# How a two-helix minibinder reads the surface of RuvC, edit by edit

## The target and the starting design

The target is the crossover junction endodeoxyribonuclease RuvC from the Terrabacteria group, an enzyme that cuts Holliday junctions during DNA recombination. The binder is a 68-residue minibinder. Structures and binding outcomes here are all computed by models; none is measured.

Target sequence: MLVLGIDPGTATTGYGFLEAHPDGSFSAVAYGVILTPAKTPLPERLLLLHQRLQELLQRYPPQGAAVEKLFFQRNVTTAMSVGQARGVVLLALAQHNIPVAEYTPNEVKMAVTGYGSAGKAQMQRMVKMLLGLEDIPKPDDAADALAVALCHAQHLRWHAHSEILESG

Starting binder sequence: QEELMEALIYVEQAILFAIVLADEERIAESGGGEDAAEKDRQMREFVRELQKEFFPFQEHMIELAAQQ

Here is the predicted structure of the unmutated complex.
Amino acid sequence: MLVLGIDPGTATTGYGFLEAHPDGSFSAVAYGVILTPAKTPLPERLLLLHQRLQELLQRYPPQGAAVEKLFFQRNVTTAMSVGQARGVVLLALAQHNIPVAEYTPNEVKMAVTGYGSAGKAQMQRMVKMLLGLEDIPKPDDAADALAVALCHAQHLRWHAHSEILESG
Amino acid sequence: QEELMEALIYVEQAILFAIVLADEERIAESGGGEDAAEKDRQMREFVRELQKEFFPFQEHMIELAAQQ
């Protein structure tokens, strides 16, 4: 089962594709960032983000995607930038008929570490270990996206299994 | 059912987290190099084997709860 996690931002959007294997293990398929030039007008940056997402979704068609919920926004400018990028991400996913889920930062930490107060370095090491990677995935935005993907993959795996048992 | 599934995920991840934290100390005591890389590889394999054990256990627990 191919699952996508996204960490949206206008300048930098993190993405992580993982395979949830039938045996209970996970592996990374592709991860990285989409960068948009700072000297480019916002509409063109959002168009570039959308075009790069379309290319990724065509190459790696996921069965489900997840984005982190907007939570505790202290900076209005940052909140607006994240919201604009997030809207582009949701549009691209809808165009591909990909179901989308949202998770709070605490839900992601709980699903990755079982500990809602886990630090960033601890989260990154768990992402590495859960995906069997030789190195901590970089940059940080890609690791964050993979954490969101891991959270969603575990919930999707259980929803699919629960539906089979209930229908059987 | 969903509350049971989330509880199982969180407990299993907490177990893995505790193991990974303890392994960080073991690797740090090694002083780096080839020995640290081999210990890291061993831990990655151990985590993968635990993931494979947790999944059938979760399925069994859900099946038992459904039969009650």
């Amino acid at each position: 089962m191919l699952v996508l996690g996204i960490d949206p931002g206008t300048a930098t959007t993190g993405y992580g594709f993982l395979e949830a294997h039938p045996d209970g293990s996970f592996s990374a398929v592709a991860y990285g960032v989409i960068l948009t030039p700072a000297k480019t007008p916002l509409p063109e940056r959002l168009l570039l983000l959308h075009q790069r997402l379309q290319e990724l979704l065509q190459r790696y068609p996921p069965q489900g995607a997840a984005v982190e919920k907007l939570f505790f926004q202290r900076n209005v400018t940052t909140a607006m930038s994240v919201g604009q990028a997030r809207g582009v991400v949701l549009l691209a996913l809808a165009q591909h008929n990909i179901p989308v889920a949202e998770y709070t930062p605490n839900e992601v930490k709980m699903a990755v570490t079982g500990y809602g107060s886990a630090g960033k370095a601890q989260m990154q090491r768990m992402v590495k270990m859960l995906l069997g990677l030789e190195d901590i995935p970089k940059p940080d935005d890609a690791a964050d996206a993979l954490a969101v993907a891991l959270c969603h993959a575990q919930h999707l795996r259980w929803h699919a299994h629960s539906e089979i048992l209930e229908s059987g | 059912q969903e509350e049971l599934m989330e509880a199982l995920i969180y407990v299993e991840q907490a177990i893995l987290f505790a193991i990974v934290l303890a392994d960080e100390e073991r690797i740090a005591e090694s002083g780096g190099g080839e020995d640290a890389a081999e210990k890291d590889r061993q831990m990655r394999e151990f985590v993968r084997e635990l993931q494979k054990e947790f999944f059938p256990f979760q399925e069994h627990m859900i099946e038992l709860a459904a039969q009650q």

The binder lays two helices against the target. Helix one runs along target residues 110 to 115 and reaches the helix around Arg125 and Met129. Its central contacts come from Tyr10, Gln13, Phe17 and Val20. Helix two starts near the target's Lys128, where Asp40 forms a salt bridge, and passes Met129 and Leu130 through Arg44 and Val47. It then crosses the polar patch at Pro22 to Ser25 with Arg48, Gln51, Lys52 and Phe55, and ends with Ile62 near the target's Trp158, His161 and Leu165.

Each design below is compared with the reference, meaning the best design so far. At first, that is the starting design.

## The middle of the two helices

The first design combines Phe17Trp in helix one with Gln51Arg in helix two. In this variant, predicted recognition of the target is poorer than in the reference, so neither edit is kept. Phe17 sits among the target's Thr113, Tyr115, Gln122 and Met126, while Gln51 touches Ser25 and hydrogen-bonds to the backbone of Leu130. Neither replacement has a dependable modelled position. Both are larger than what they replace, so crowding is a plausible reason, but the pair can't be separated.

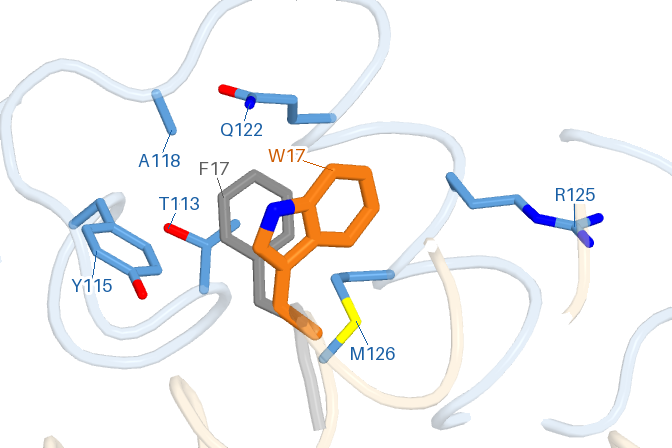
Phe17Trp in the binder, old side chain gray and new one orange, with the target's Thr113, Tyr115, Gln122 and Met126 among the residues in blue. Each close-up shows one of several predicted models, with close polar atoms joined by dashes; a bond that most other predictions lack is treated as absent in the text.

The next design carries Arg48Trp and Gln58Tyr, both in helix two. Together these mutations are predicted to compromise affinity for the target, and the reference stands. Arg48 hydrogen-bonds to the target's Ser25; Gln58 has no steady contact to lose. The model can't place either new aromatic side chain reliably. Trp carries no positive charge and is a poorer match for a polar partner like Ser25, which may contribute, though Gln58Tyr could matter too.

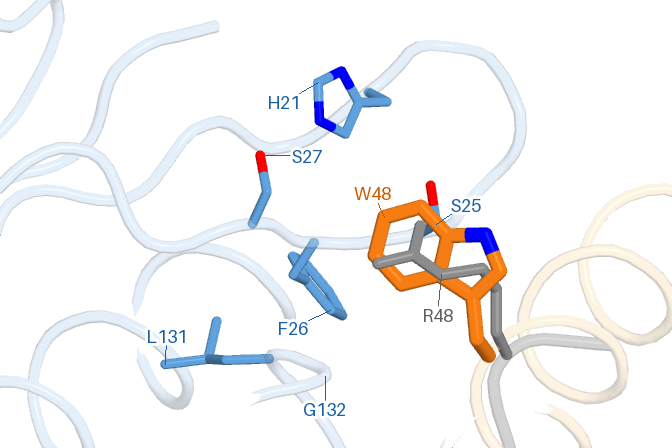
Arg48Trp in the binder, with the target's Ser25, Phe26 and nearby residues.

Now three edits at once: Glu2His, Gln13Thr and Arg48Ala. Predicted affinity goes down, and the reference is unchanged. Thr13 gains a hydrogen bond to the backbone of the target's Ala111 and still touches Val112 and Thr113. Ala48, however, has no steady target contact, so the Ser25 hydrogen bond is gone. A backbone hydrogen bond between the binder's Ala14 and the target's Thr113 disappears as well. Those losses may outweigh the gain at position 13, but no single edit can be blamed.

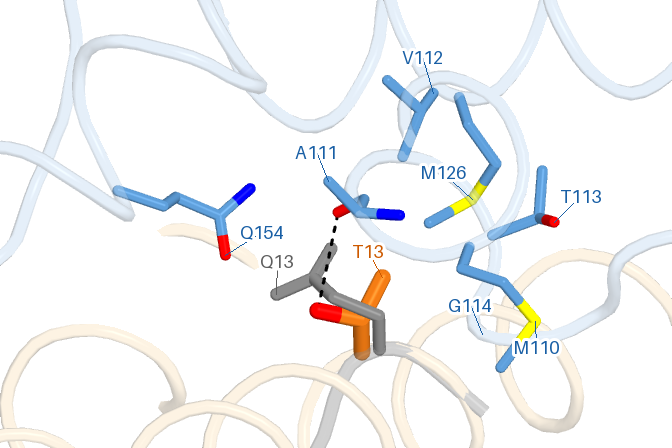
Gln13Thr in the binder, with the target's Ala111, Val112, Thr113 and Gly114 among the residues drawn.

## The face of helix one

Glu2Leu, in the first turn of helix one, is tried alone. Compared with the reference, it produces roughly equivalent predicted binding, so it isn't carried forward. Glu2 only grazes the target's His159, and Leu2 makes similarly light contact with Trp158 and His159. With so little contact before or after, a swap from charged to greasy probably has little to act on.

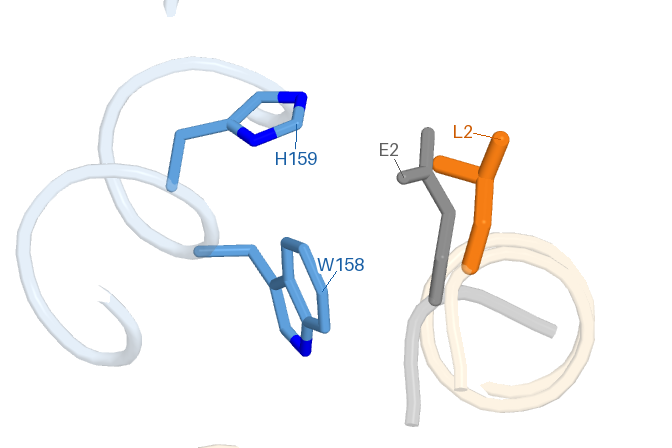
Glu2Leu in the binder, with the target's Trp158 and His159.

Gln13Tyr is another single edit, halfway along the target-facing side of helix one. In this variant, predicted recognition is poorer than in the reference, which stays in place. Gln13 lies against the target's Ala111, Val112 and Thr113. Tyr13 has no trustworthy modelled position, and its bulky ring may simply be too large for a spot so close to the target.

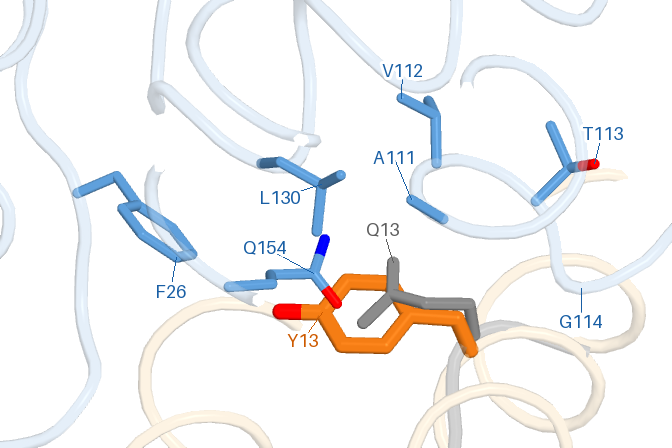
Gln13Tyr in the binder, with the target's Ala111, Val112 and Thr113 among the residues drawn.

## Along helix two

Asp40Val, Arg44Ile and Glu59Gln come together in the next design. They are predicted to compromise affinity severely, and all three are dropped. Asp40 pairs with the target's Lys128, Arg44 spans Met129 to Glu134, and Glu59 touches His161. None of the new side chains is placed with confidence. Val can't replace the negative charge facing Lys128, and Ile can't replace Arg's positive charge near Glu134; either loss could contribute.

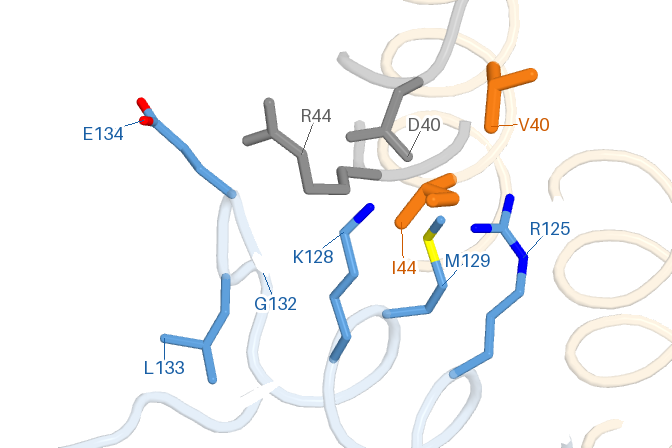
Arg44Ile and Asp40Val, laid onto the earlier design's pose, with the target's Lys128, Met129 and Glu134 among the residues drawn.

Next come Glu2Ile, Val47Glu and Ile62Thr. Predicted affinity goes down sharply, and the reference remains. Val47 touches the target's Met129 and Leu130, and Ile62 sits by Trp158, His161 and Leu165. Again, the new side chains have no reliable positions. The likeliest reason is lost greasy contact: Glu47 would bring charge to a hydrophobic spot, and Thr62 is smaller and more polar than Ile. The design doesn't show which matters more.

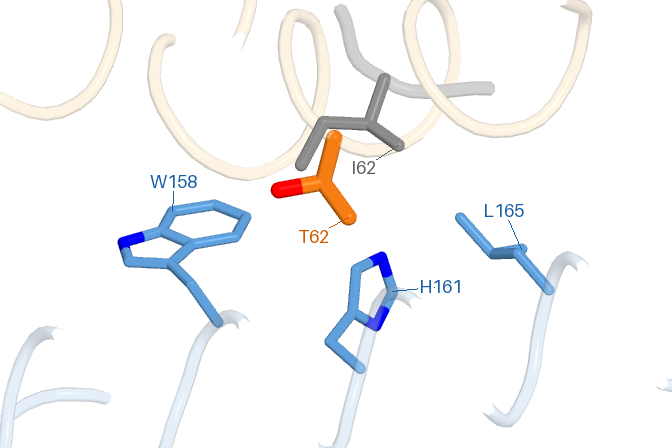
Ile62Thr, laid onto the earlier design's pose, with the target's Trp158, His161 and Leu165.

Asp40Glu, on its own, keeps the negative charge but lengthens the side chain. Compared with the reference, it produces looser predicted binding, so Asp40 stays. The original residue has a salt bridge with the target's Lys128; the model gives no firm position for Glu40. Since the charge is the same, the extra length is the probable problem.

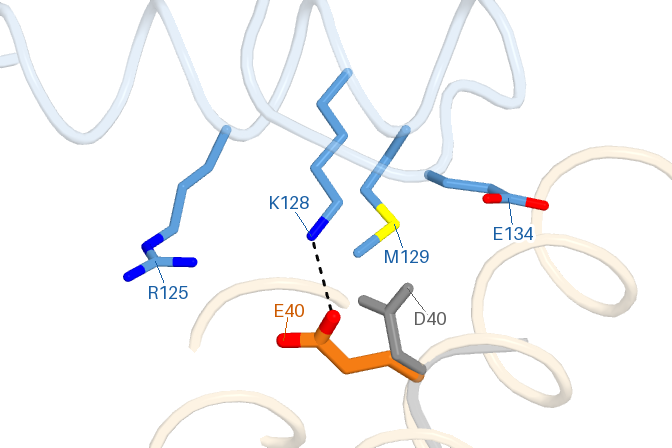
Asp40Glu in the binder, with the target's Arg125, Lys128, Met129 and Glu134.

## The first turns of helix one, and position 44

Glu2Asp and Glu6Tyr both sit in the opening turns of helix one. In this variant, predicted recognition is about equal to that of the reference, and neither edit is carried forward. Asp2 still only brushes the target's His159, and Tyr6 lightly touches Glu107 and His155. Nearby, Leu4 and Leu8 gain contact with Trp158, while Ala14 loses its backbone hydrogen bond to Thr113. These gains and losses may roughly cancel.

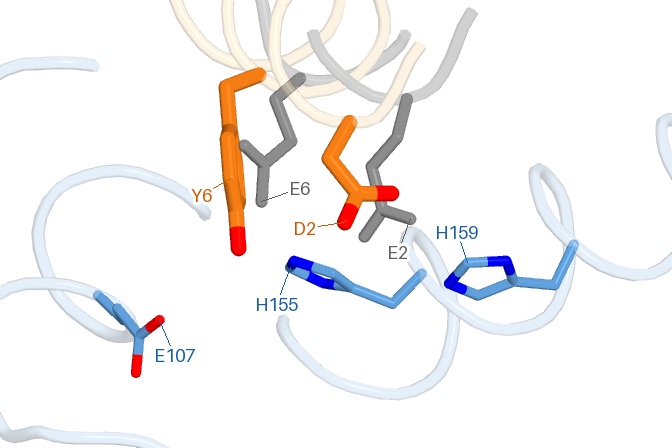
Glu6Tyr and Glu2Asp in the binder, with the target's Glu107, His155 and His159.

Arg44Trp tests the middle of helix two alone. The mutation is predicted to compromise affinity, and Arg44 is retained. Arg44 touches the target's Met129, Gly132, Leu133 and Glu134; Trp44 keeps only the first two. Asp40 gains a salt bridge with Arg125, but Val47 loses Met129 and Leu130, and Gln51 loses Ser25. The wide ring apparently costs more contact than it brings.

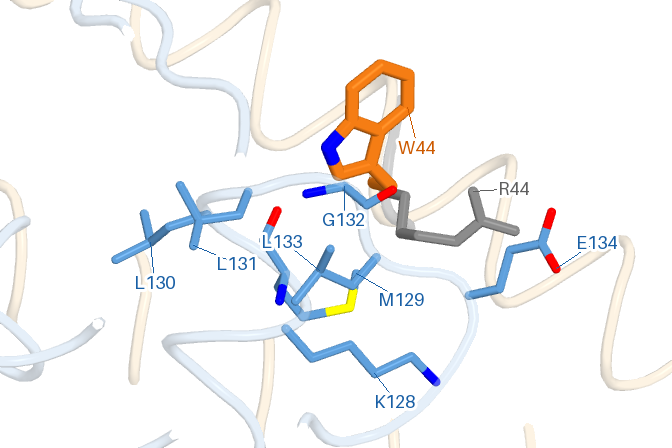
Arg44Trp in the binder, with the target's Met129, Gly132, Leu133 and Glu134 among the residues drawn.

## Positions 13 and 55, and the start of the chain

Gln13Ala in helix one is paired with Phe55His in helix two. Predicted affinity goes up by a large margin, and this design becomes the new reference. Ala13 touches only the target's Thr113, whereas Gln13 also met Ala111 and Val112. His55 keeps Asp23, Gly24 and Arg157, adds Trp158, and hydrogen-bonds to the backbone of Pro22. A polar ring that can also hydrogen-bond plausibly suits this patch better than Phe, but the pair doesn't reveal how much each edit contributes.

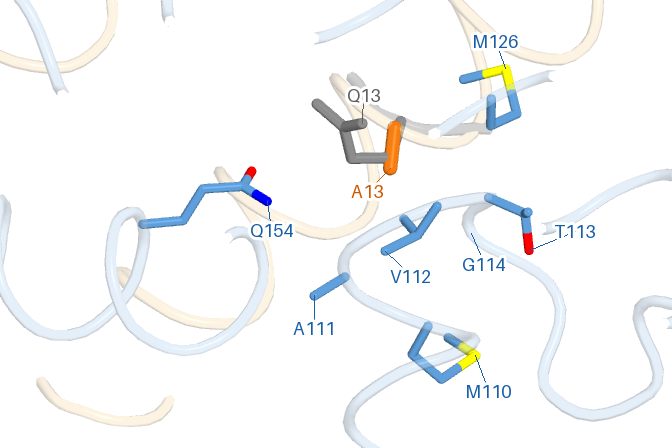
Gln13Ala in the binder, with the target's Ala111, Val112 and Thr113 among the residues drawn.

Gln1Met changes the first residue, in the loop before helix one. Compared with the reference, it produces tighter predicted binding, so Met1 is kept. Neither Gln1 nor Met1 has a steady target contact. Elsewhere, Glu2 gains a hydrogen bond to the target's His159 and Arg48 a salt bridge with Asp23. Why a change at position 1 would bring these about isn't clear from the contacts.

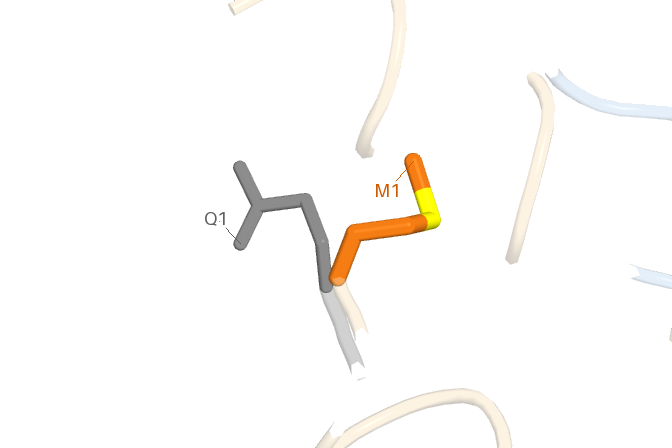
Gln1Met in the binder, where no target residue is close enough to be drawn.

Glu12Gln removes a negative charge from helix one. In this variant, predicted recognition is about equal to that of the reference, which is left as it was. Glu12 only skims the target's Gln154, and Gln12 has no steady contact. The Arg48 salt bridge with Asp23 also disappears without a clear predicted penalty. Position 12 seems to be too marginal for its charge to matter much.

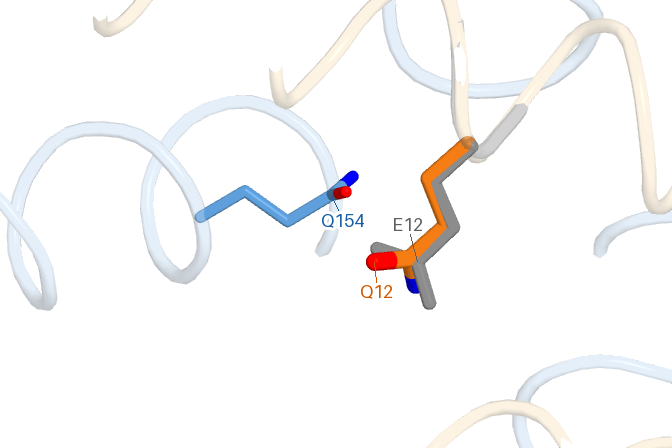
Glu12Gln in the binder, with the target's Gln154.

## Helix two and the far end

Arg44Lys is combined with Glu63Pro, close to the end of helix two. The two mutations are predicted to compromise affinity severely, and neither is kept. Lys44 retains Met129 and Gly132 and hydrogen-bonds to the backbone of Leu133, but loses Glu134. Pro63 has only slight contact with Leu165. Proline disrupts helices, so it is the likelier culprit, although this design doesn't isolate it.

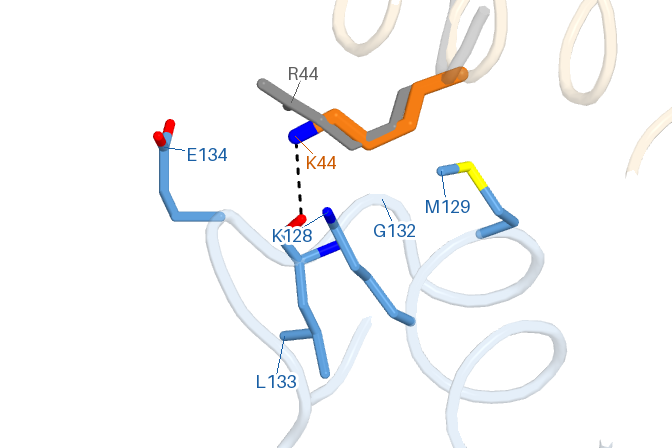
Arg44Lys in the binder, with the target's Met129, Gly132, Leu133 and Glu134 among the residues drawn.

The next design joins Met5Ile and Leu21Met in helix one with Glu59Lys in helix two. Predicted affinity goes up, and all three edits enter the reference. Ile5 keeps the target's Trp158 and His159, Met21 newly touches Arg125, and Lys59 keeps Trp158 and His161. Met1 and Ile62 reach Ser162, and Glu63 hydrogen-bonds to His161. Salt bridges from Glu24 to Arg125 and from Arg48 to Asp23 are lost. The added contacts near the target's end may explain the gain, but credit can't be divided.

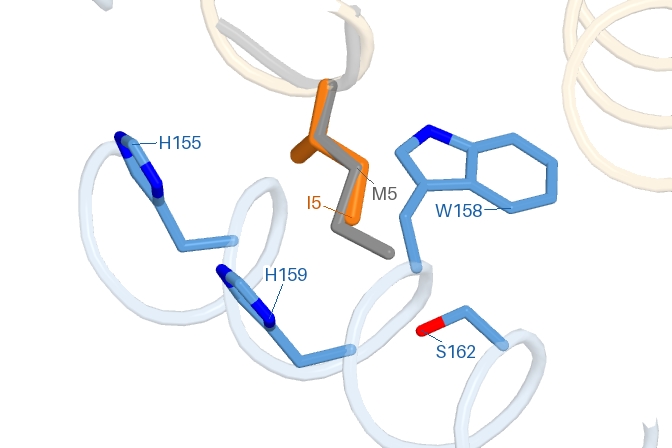
Met5Ile in the binder, with the target's His155, Trp158, His159 and Ser162.

Gln51Met and His60Arg follow, both in helix two. Compared with the reference, they produce about equivalent predicted binding and aren't carried forward. Met51 trades the Leu130 backbone hydrogen bond and the Ser25 contact for contact with Phe26 and Leu130. Arg60, like His60, has no steady contact. Greasy contact may offset the lost polar ones, which include Lys52's salt bridge with Asp23.

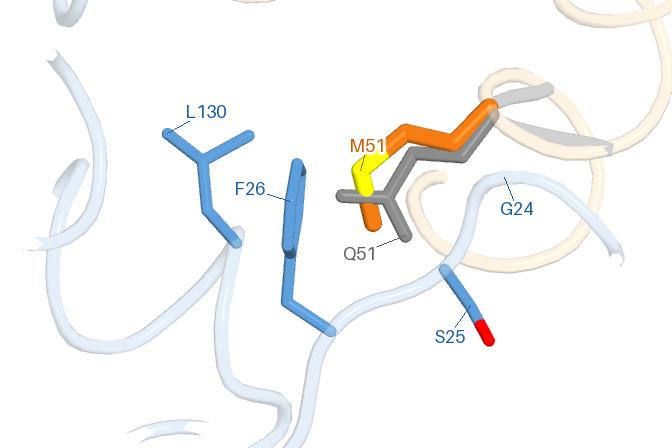
Gln51Met, paired with His60Arg, with the target's Gly24, Ser25, Phe26 and Leu130.

Gln51Met returns with Gly32Ala, in the loop between the helices, and Asp40Glu. In this variant, predicted recognition is far poorer than in the reference, so all three are dropped. Glu40 keeps the salt bridges with Arg125 and Lys128, and Met51 touches Ser25, Phe26 and Leu130. Position 32 has no steady contact either way. Val47 loses Leu130, and Arg44 comes close to the like-charged Lys128, but these changes don't clearly explain so large a drop.

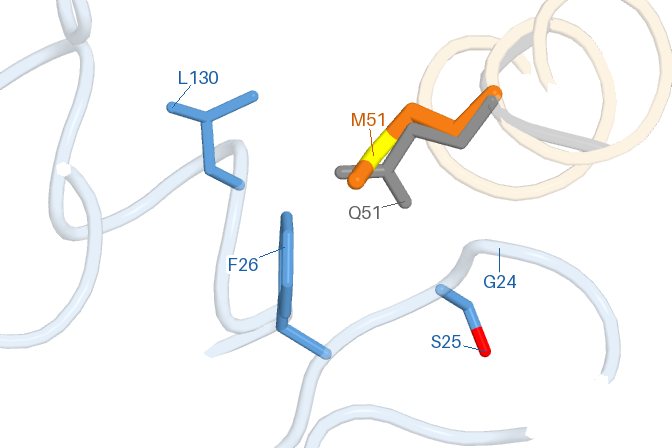
Gln51Met, paired with Gly32Ala and Asp40Glu, with the target's Gly24, Ser25, Phe26 and Leu130.

The overall best is therefore the design that brought in Ile5, Met21 and Lys59, on top of Met1, Ala13 and His55. Its predicted binding is far better than the starting design's.

Final binder sequence: MEELIEALIYVEAAILFAIVMADEERIAESGGGEDAAEKDRQMREFVRELQKEFHPFQKHMIELAAQQ

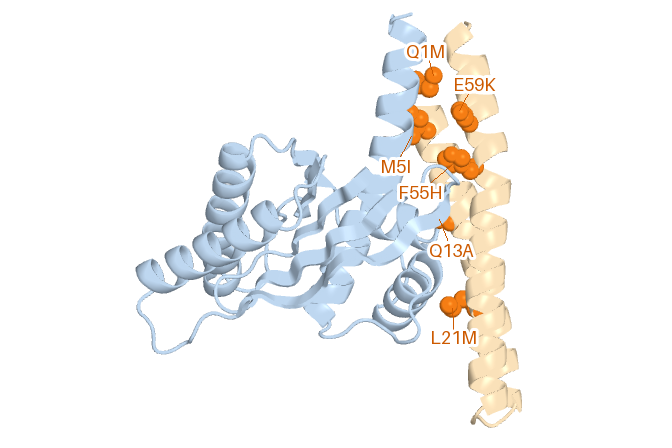
The whole final complex, with the target pale blue, the binder pale orange, and the side chains that differ from the start as orange spheres.

## What this target wants from a binder

The predictions favor a compact helix one against target residues 110 to 115. Position 13 seems to want a small side chain: Ala is in the best design, while Tyr alone does worse. Thr also sits in a poorer design, but alongside other edits. Phe17 is worth keeping, with the caution that its Trp variant was tested only in a pair.

On helix two, Asp40 is the clearest charged position. It faces Lys128 and Arg125, and the longer Glu does worse alone. Arg44 suits the stretch from Met129 to Glu134; Trp there does worse alone, and Ile and Lys appear only in poorer combinations. Val47 and Ile62 probably need to stay hydrophobic, and Arg48 polar and positive, though none of these was tested singly.

Near Pro22 to Gly24, His55 offers both ring contact and a hydrogen bond. Around Trp158 to Ser162, Ile5, Lys59 and Ile62 fit the best model. Positions 2 and 12 look forgiving, so they are poor places to seek large gains. What the predictions advise against is bulk at position 13, a longer acid at 40 and, more tentatively, proline near the end of helix two.